# Tuning a minibinder against a PRC-barrel protein

The target was a PRC-barrel domain-containing protein from a Caldilineaceae bacterium.

Target sequence: MDGTTPQVATGRLMESGQLPLQADRTPLLVRRGMRLLTNDGSFVGFVAAVVTAVDTPAVTHLLLTRHCPHPQYQMVPVELIAVVTGLQIQLRVGQPVIDALPPWQNGGQ

Starting binder sequence: SYLFEDDRIDPDFEEFVAEFEHVVVEDNGFRIYILRSKINPNRVLVIIFREGRVSIHVLTKEEGGIRARILMSNSKPPSLARLRRLIRAELLEQ

Predicted starting complex, target first:
């Protein structure tokens, strides 16, 4: 067995983190409080936290908070990010994809 | 072209996916499959196809939160046989 220790715990919640680098691109930082926009510019919610893998500091998901009767959270894969400018993250996709994303349930605390 | 050039979906894969409770969405060149595990209702697999690349994430709802595992990230697509084996391993076999 060449992999040694299996890693089962990923998805640490952080206030900020770097998006995965593509080749020689400048690292992009994402953080709590940034606005998420659909590809047509519609506002969908805020970054509540970022999720990083245990074995690398790269962000894998954004935790999106959306306001309904209660706050709802969804895991947004970073593959869906088109551009990060200032305090905004524009996604490559629209509302139907966002609505289909798996929800995150805040555990019993 | 937008139709079936780099994002063609093998009918055998669609038939395989239909065996699972699932959602498929297409938008802006993305095709995203969200499949639920038959043996663990708290586990879903998210498969993201875009521009000839694939990402595969496993999300498991647990007490206190959700766990995410990345099987592939913006990677060259595996063979369909391997893709089906990965899906079976995560959603049927643990």
């Amino acid at each position: 067995m060449d992999g040694t220790t299996p890693q089962v715990a990923t998805g640490r919640l952080m206030e900020s983190g770097q998006l995965p680098l593509q080749a020689d691109r400048t690292p992009l930082l994402v953080r709590r409080g940034m606005r998420l926009l659909t590809n047509d510019g519609s506002f969908v919610g805020f970054v509540a936290a970022v999720v990083t893998a245990v074995d690398t500091p790269a962000v894998t998901h954004l935790l999106l908070t959306r306001h309904c009767p209660h706050p709802q959270y969804q895991m947004v894969p970073v593959e869906l990010i088109a551009v990060v400018t200032g305090l905004q993250i524009q996604l490559r996709v629209g509302q139907p994809v966002i609505d289909a994303l798996p929800p995150w349930q805040n555990g019993g605390q | 072209s937008y139709l079936f050039e780099d994002d063609r979906i093998d009918p055998d894969f669609e038939e395989f996916v239909a065996e699972f409770e699932h959602v498929v969405v297409e938008d802006n060149g993305f095709r995203i499959y969200i499949l639920r595990s038959k043996i663990n209702p708290n586990r879903v697999l998210v498969i993201i196809f875009r521009e000839g690349r694939v990402s595969i994430h496993v999300l498991t709802k647990e007490e206190g939160g959700i766990r995410a595992r990345i099987l592939m990230s913006n990677s060259k697509p595996p063979s369909l046989a391997r893709l089906r084996r990965l899906i079976r391993a995560e959603l049927l076999e643990q």

All structures and all effects of sequence changes were predicted by computer, not measured.

## The strands facing the target's nonpolar surface

Due to F30Y, L59Q and I66R, the predicted interaction was severely undermined. Binder F30 had rested against target L80, R92 and V93, binder L59 against target P102, and binder I66 against target M75 and W104. Each change brought polarity into a largely greasy contact, a plausible cost, but the mutant had no reliable pose to inspect. The starting sequence remained the working design.

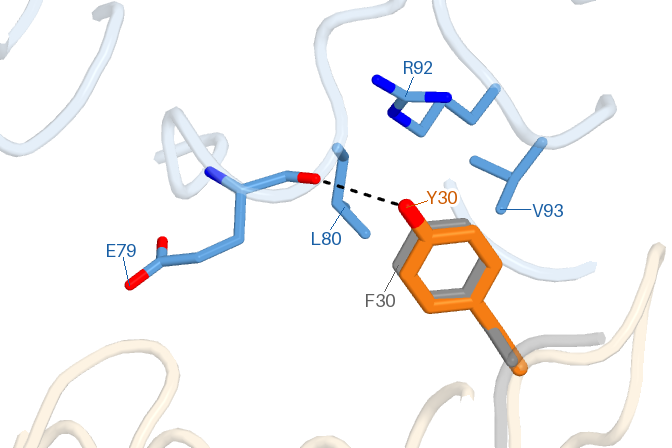
F30Y beside target E79, L80, R92 and V93, with the old side chain gray, the new one orange and target residues blue. Each close-up shows one of several predicted models, with close polar atoms joined by dashes; the text counts only contacts that most of the models share.

The expected effect of I32L and L59R on affinity was strongly detrimental, and the binder's placement became uncertain. Binder I32 had only grazed target L80 and V97, and leucine preserved its chemistry. A charged arginine where binder L59 had met the ring of target P102 seemed the likelier culprit, although the changes were not separated.

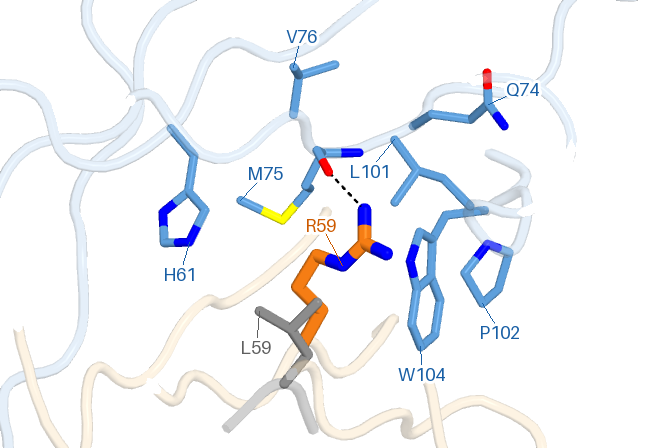
L59R among target residues including H61, M75, P102 and W104.

Swapping in V23A, D27N and N28D left a much weaker predicted binder, with no convincing pose. Binder V23 had just reached target A100, while binder D27 and N28 had hydrogen-bonded to the backbone of target G94 and R92, respectively. Aspartate lacks asparagine's amide donor, so N28D may have removed an anchor.

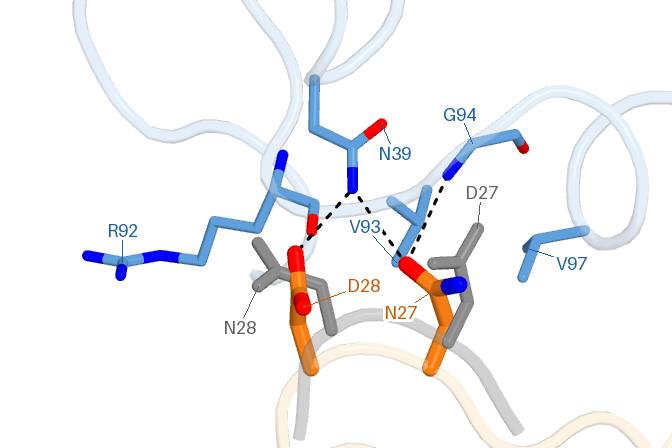
D27N and N28D near target R92, V93, G94 and V97.

Put simply, V25L, V44M and K61R made the modelled binder stick less tightly. Binder L25 kept target V97 and added A100, binder M44 still lay against target P102, and binder R61 skimmed target Q105 as the lysine had. These contacts did not explain the decline.

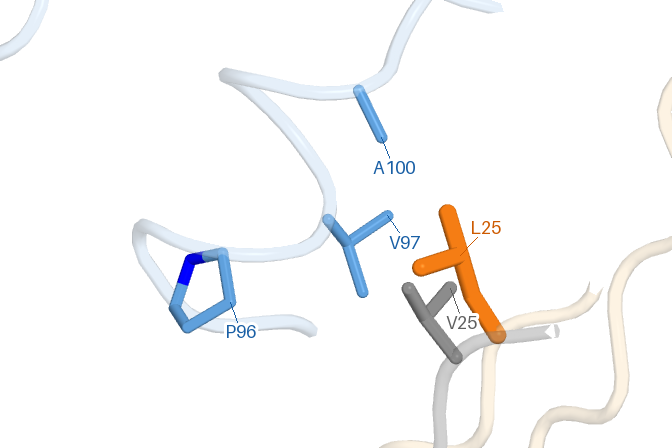
V25L beside target P96, V97 and A100.

F30E and A68Q greatly weakened predicted binding, leaving no trustworthy pose. Glutamate replaced the binder's aromatic ring at target L80, R92 and V93, probably a poor trade despite the nearby arginine. Binder A68 had lightly touched target T10, G11, H61 and M75, where a longer glutamine may have been crowded.

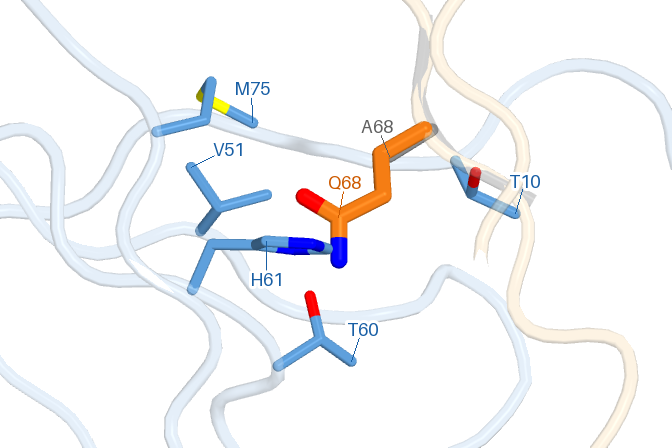
A68Q, laid onto the earlier design's pose, with target T10, V51, T60, H61 and M75.

Here is what S55A and R67Q did: they kept predicted affinity about the same. Binder A55 lost the serine's hydrogen bond to target E79 but still leaned on that residue, suggesting the bond was dispensable. Binder position 67 exchanged packing against target V8 for glancing contact with T10 and G11, and binder L59 came off target P102. Neither change was kept.

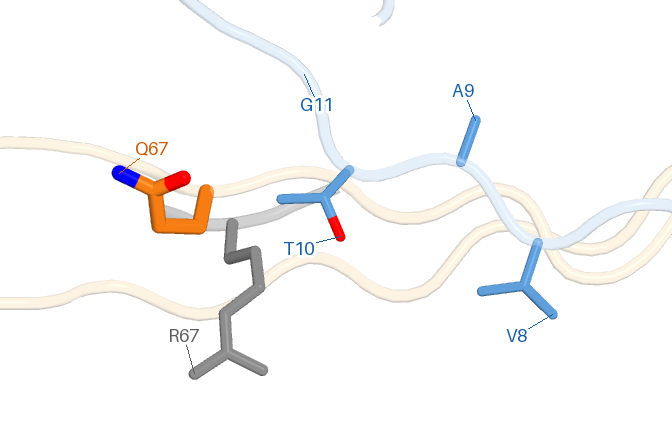
R67Q beside target V8, A9, T10 and G11.

## Along the target from V93 to Q105

Due to D27Y, I32E and I34F, the computed interaction was badly undermined, and the binder could not be placed reliably. Tyrosine added bulk where binder D27 had met the backbone of target G94, and phenylalanine enlarged the side chain facing target A100 and P102. Binder E32 was a particular suspect, since target L80 and V97 offered nothing to compensate its charge.

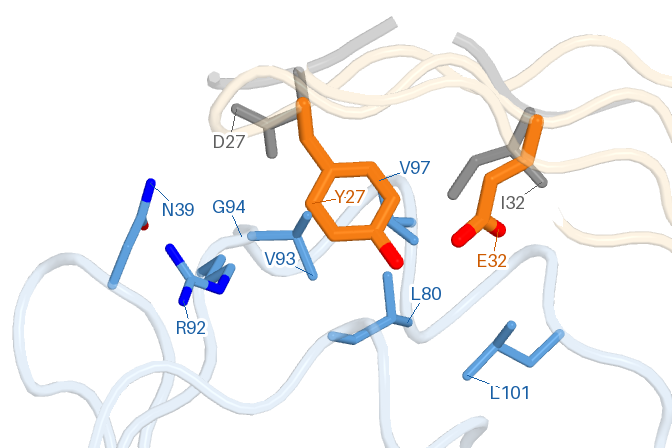
D27Y and I32E, laid onto the earlier design's pose, near target L80, V93, G94, V97 and L101.

The expected effect of D27N, I34F and K61Q on affinity was beneficial, and this mutant became the working design. Binder N27 kept the bond to the backbone of target G94 and the contact with V97, though not V93. Binder F34 spread across target L101 as well as A100 and P102. Binder Q61 settled against target W104 and Q105 and hydrogen-bonded to the latter's backbone, where lysine had hardly made contact.

A broader ring and neutral amides plausibly suited this mix of nonpolar side chains and accessible backbone, but the credit could not be divided. Both D27N and I34F had appeared in much poorer mutants, so a losing combination did not condemn each member.

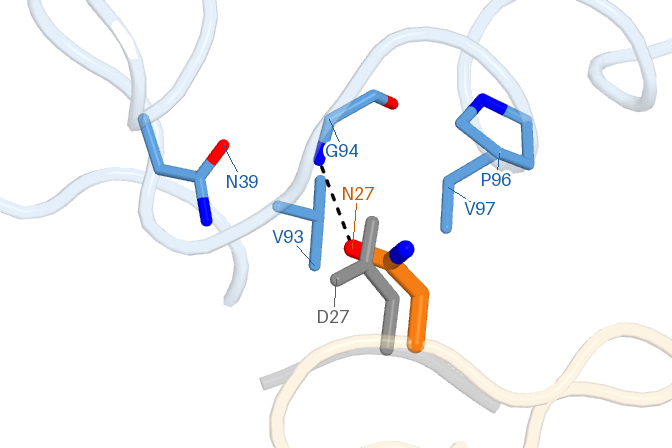
D27N beside target N39, V93, G94, P96 and V97.

Swapping in V25I and N27E gave a weaker predicted binder. Binder I25 held target P96 and V97 but lost the valine's contact with A100. Binder E27 kept the bond to target G94, added one to N39, and traded V97 for V93. The pose shifted, bringing binder A68 and R69 onto target H61 and A9, while binder F34 left target P102 and binder Q61 lost its bond to target Q105. The new contacts apparently did not repay those losses.

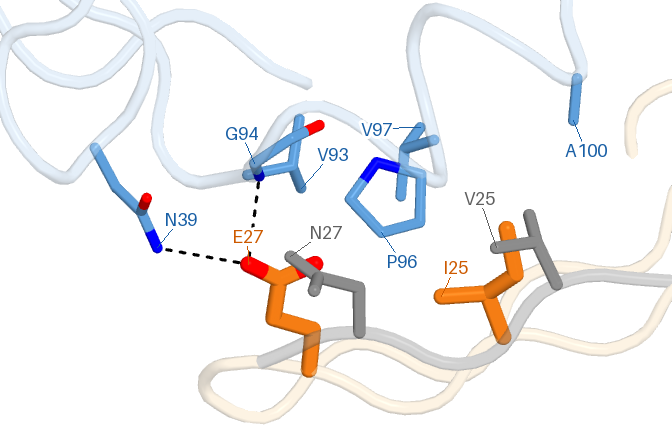
N27E and V25I with target N39, V93, G94, P96, V97 and A100.

Put simply, V23I and N27D loosened the predicted grip. Binder I23 remained marginal at target A100, and binder D27 regained target V93 while keeping V97 and the G94 bond. The contacts showed no obvious loss. A neutral amide may have suited that backbone better than a carboxylate, though V23I could also have contributed.

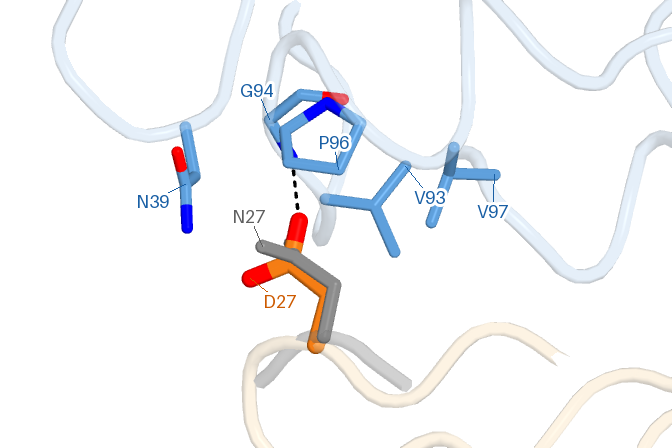
N27D near target V93, G94, P96 and V97.

## The binder's fifth strand

A68V and I70V greatly improved predicted binding, and both entered the working design. Binder A68 had made only faint contacts, including target V51, H61 and M75. V68 instead sat against target A53 and formed a backbone-to-backbone hydrogen bond with target V54. Valine favors an extended conformation, which may have helped align the strand. Binder V70 kept the isoleucine's contact with target T60.

Elsewhere, binder I48 gained target E79, while binder I32, V44 and H57 lost their packing against target V97, P102 and P77, respectively. Where the strand engaged seemed to matter more than preserving every contact.

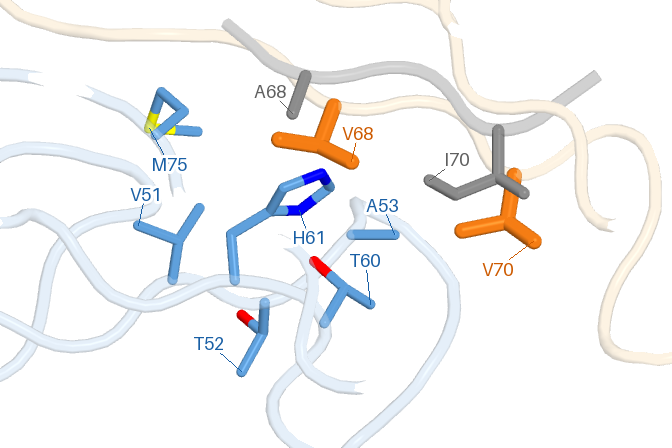
A68V and I70V with target V51, T52, A53, T60, H61 and M75.

Here is what N27E, V68A and P77N did: they lowered predicted affinity. Binder A68 gave up target A53 and the V54 bond for H61 and M75. In the shifted pose, binder I32, V44 and H57 recovered their earlier contacts, but binder V25, F34 and I48 lost target A100, P102 and E79, respectively. Binder position 77 had no consistent partner. This fitted a role for V68 without isolating it, since binder E27 also moved from target V97 to V93.

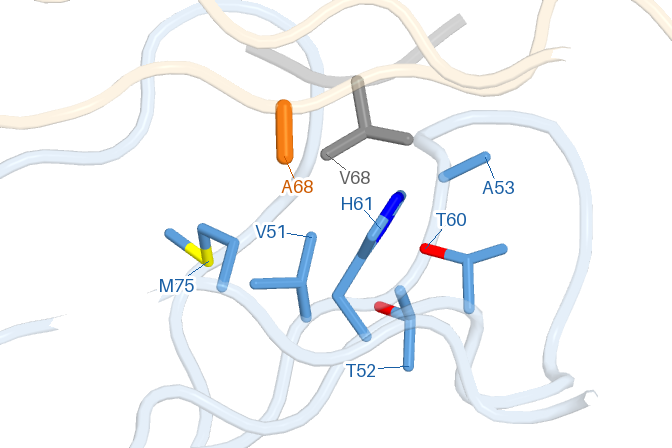
V68A among target residues including A53, T60, H61 and M75.

## The binder's outer positions and central sheet

Due to E15R and N74L, the modelled interaction was undermined. Neither binder position, 15 in the first helix or 74 in a loop, touched the target consistently before or after, so the interface offered no explanation.

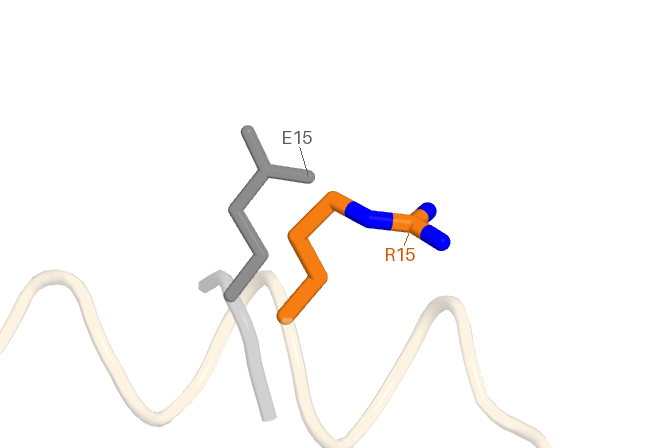
E15R, with no target residue close enough to be drawn.

The expected effect of N27E, F30Y and F34I on affinity was detrimental. Binder E27 retained the bond to target G94, and binder Y30 kept the ring's contacts while adding a hydrogen bond to the backbone of target E79. However, binder I34 no longer reached target L101. Binder V44 regained target P102, but binder V25 and L59 lost target P96 and W104, respectively. Thinner nonpolar packing may have outweighed the extra bond.

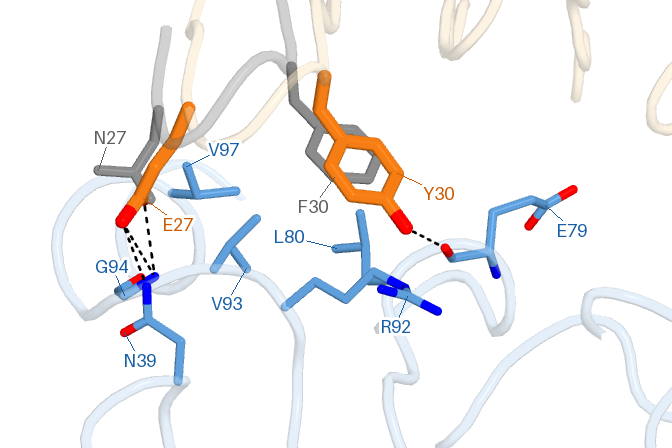
F30Y and N27E near target E79, L80, R92, V93, G94 and V97.

Swapping in E5K and D7K left an about equally good predicted binder, and the changes were not retained. Both charge reversals lay in a binder loop without lasting target contact, which probably explained the tolerance. Elsewhere, binder I66 gained a backbone hydrogen bond with target G11, and binder L59 slipped off target H61.

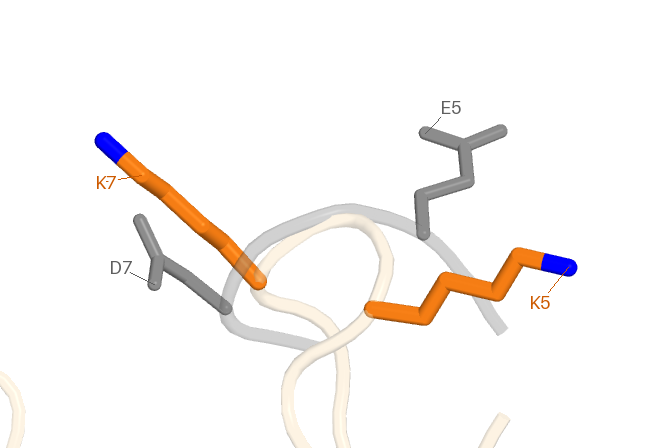
E5K and D7K, with the old binder laid onto the new pose and no target residue close enough to be drawn.

Put simply, F30N, I48P and R67N made the modelled binder stick far less tightly, with no dependable pose. F30N removed the ring that had covered target L80, R92 and V93. Binder I48 had rested on target P77 and E79, and proline, lacking a backbone NH, may also have disrupted its strand. Binder R67 had merely brushed target V54, making it a less likely cause.

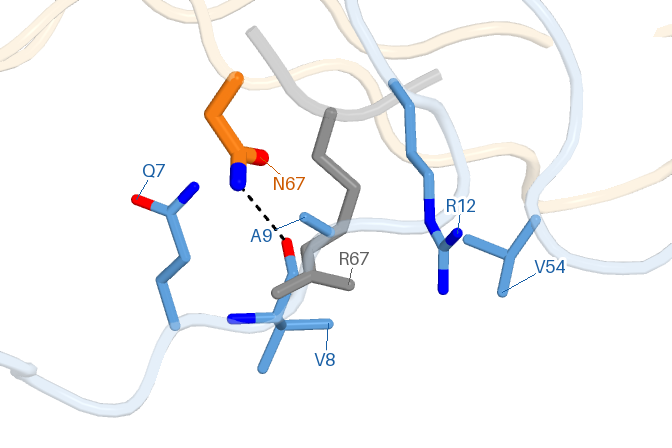
R67N with target Q7, V8, A9, R12 and V54.

R36F and L59F sharply weakened predicted binding. Binder position 36 lost its slight touch on target P102. Binder L59 had fitted against target H61, M75 and W104, whereas F59 exchanged W104 for P102. Binder I32 gained target V97, and binder V44 and V46 gained target P102, but binder V25, I48 and V68 lost target A100, E79 and A53, respectively. The rigid ring may have unsettled the fit across the sheet.

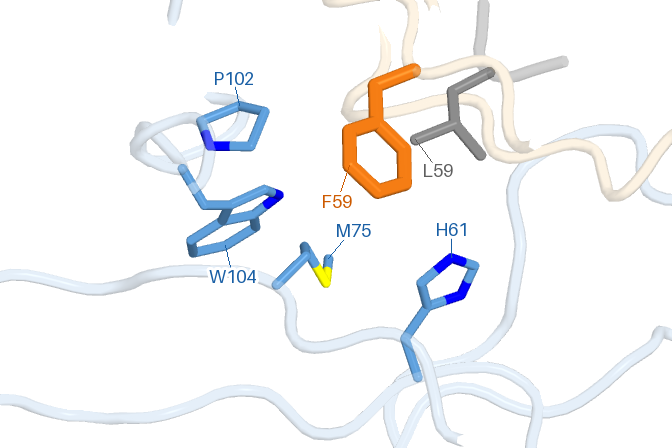
L59F among target H61, M75, P102 and W104.

## The helices and loop outside the contact face

Here is what N74L and I87S did: they lowered predicted affinity steeply. Neither binder position had a steady target partner, and binder R50 even moved clear of the like charge of target R92. The contacts did not account for the drop, though serine may have weakened the packing of the binder's second helix.

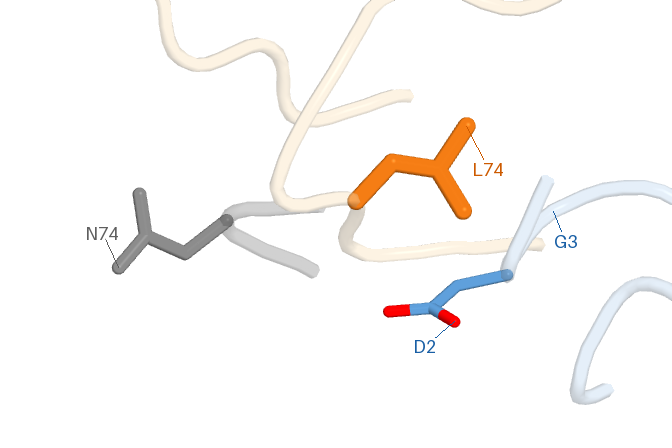
N74L near target D2 and G3, with the old binder laid onto the new pose.

Due to A18K and N74L, the predicted interaction was heavily undermined. Binder position 18, in the first helix, lacked persistent target contact, as did position 74, so an effect on the fold was possible but unproven. Every mutant containing N74L fared worse, yet that change was never tested alone.

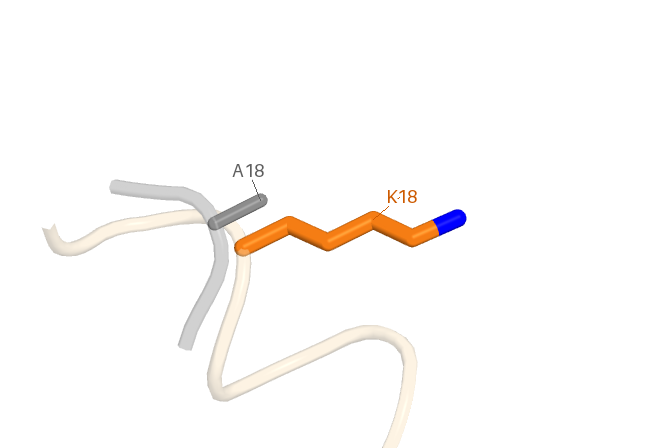
A18K, with no target residue near enough to be drawn.

## The whole interface

The best design carried D27N, I34F, K61Q, A68V and I70V. It was predicted to bind far better than the starting sequence, through a confidently modelled interface.

Final binder sequence: SYLFEDDRIDPDFEEFVAEFEHVVVENNGFRIYFLRSKINPNRVLVIIFREGRVSIHVLTQEEGGIRVRVLMSNSKPPSLARLRRLIRAELLEQ

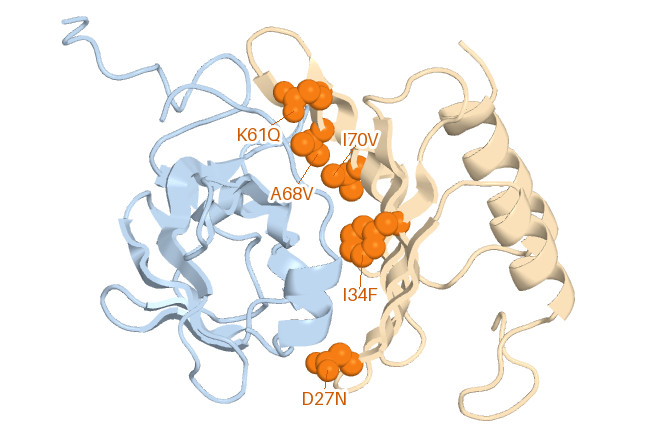
The final complex, with the target pale blue, the binder pale orange and side chains that differ from the start as orange spheres.

The predictions favored a largely nonpolar sheet face. Binder F30 covered target L80, R92 and V93, binder F34 spanned target A100 to P102, and compact binder V25 met target P96, V97 and A100. Aliphatic side chains served elsewhere: binder I48 at target P77, binder L59 and I66 at target M75 and W104, and binder V68 and V70 at target A53 and T60, with a backbone bond to target V54.

The favored polar anchors were mainly neutral amides, with binder N27, N28 and Q61 bonding to the backbone of target G94, R92 and Q105. Binder H57 bonded to target H61 and E79, while the hydroxyl of binder S55 appeared optional.

Because changes always came in groups, the warnings were tentative. The predictions disfavored acids at binder positions 27, 28, 30 and 32, polar replacements for F30, polar or aromatic replacements for L59, and proline within a strand. They also argued for care with the binder's helices and N74, and against buying an extra hydrogen bond at the expense of established packing.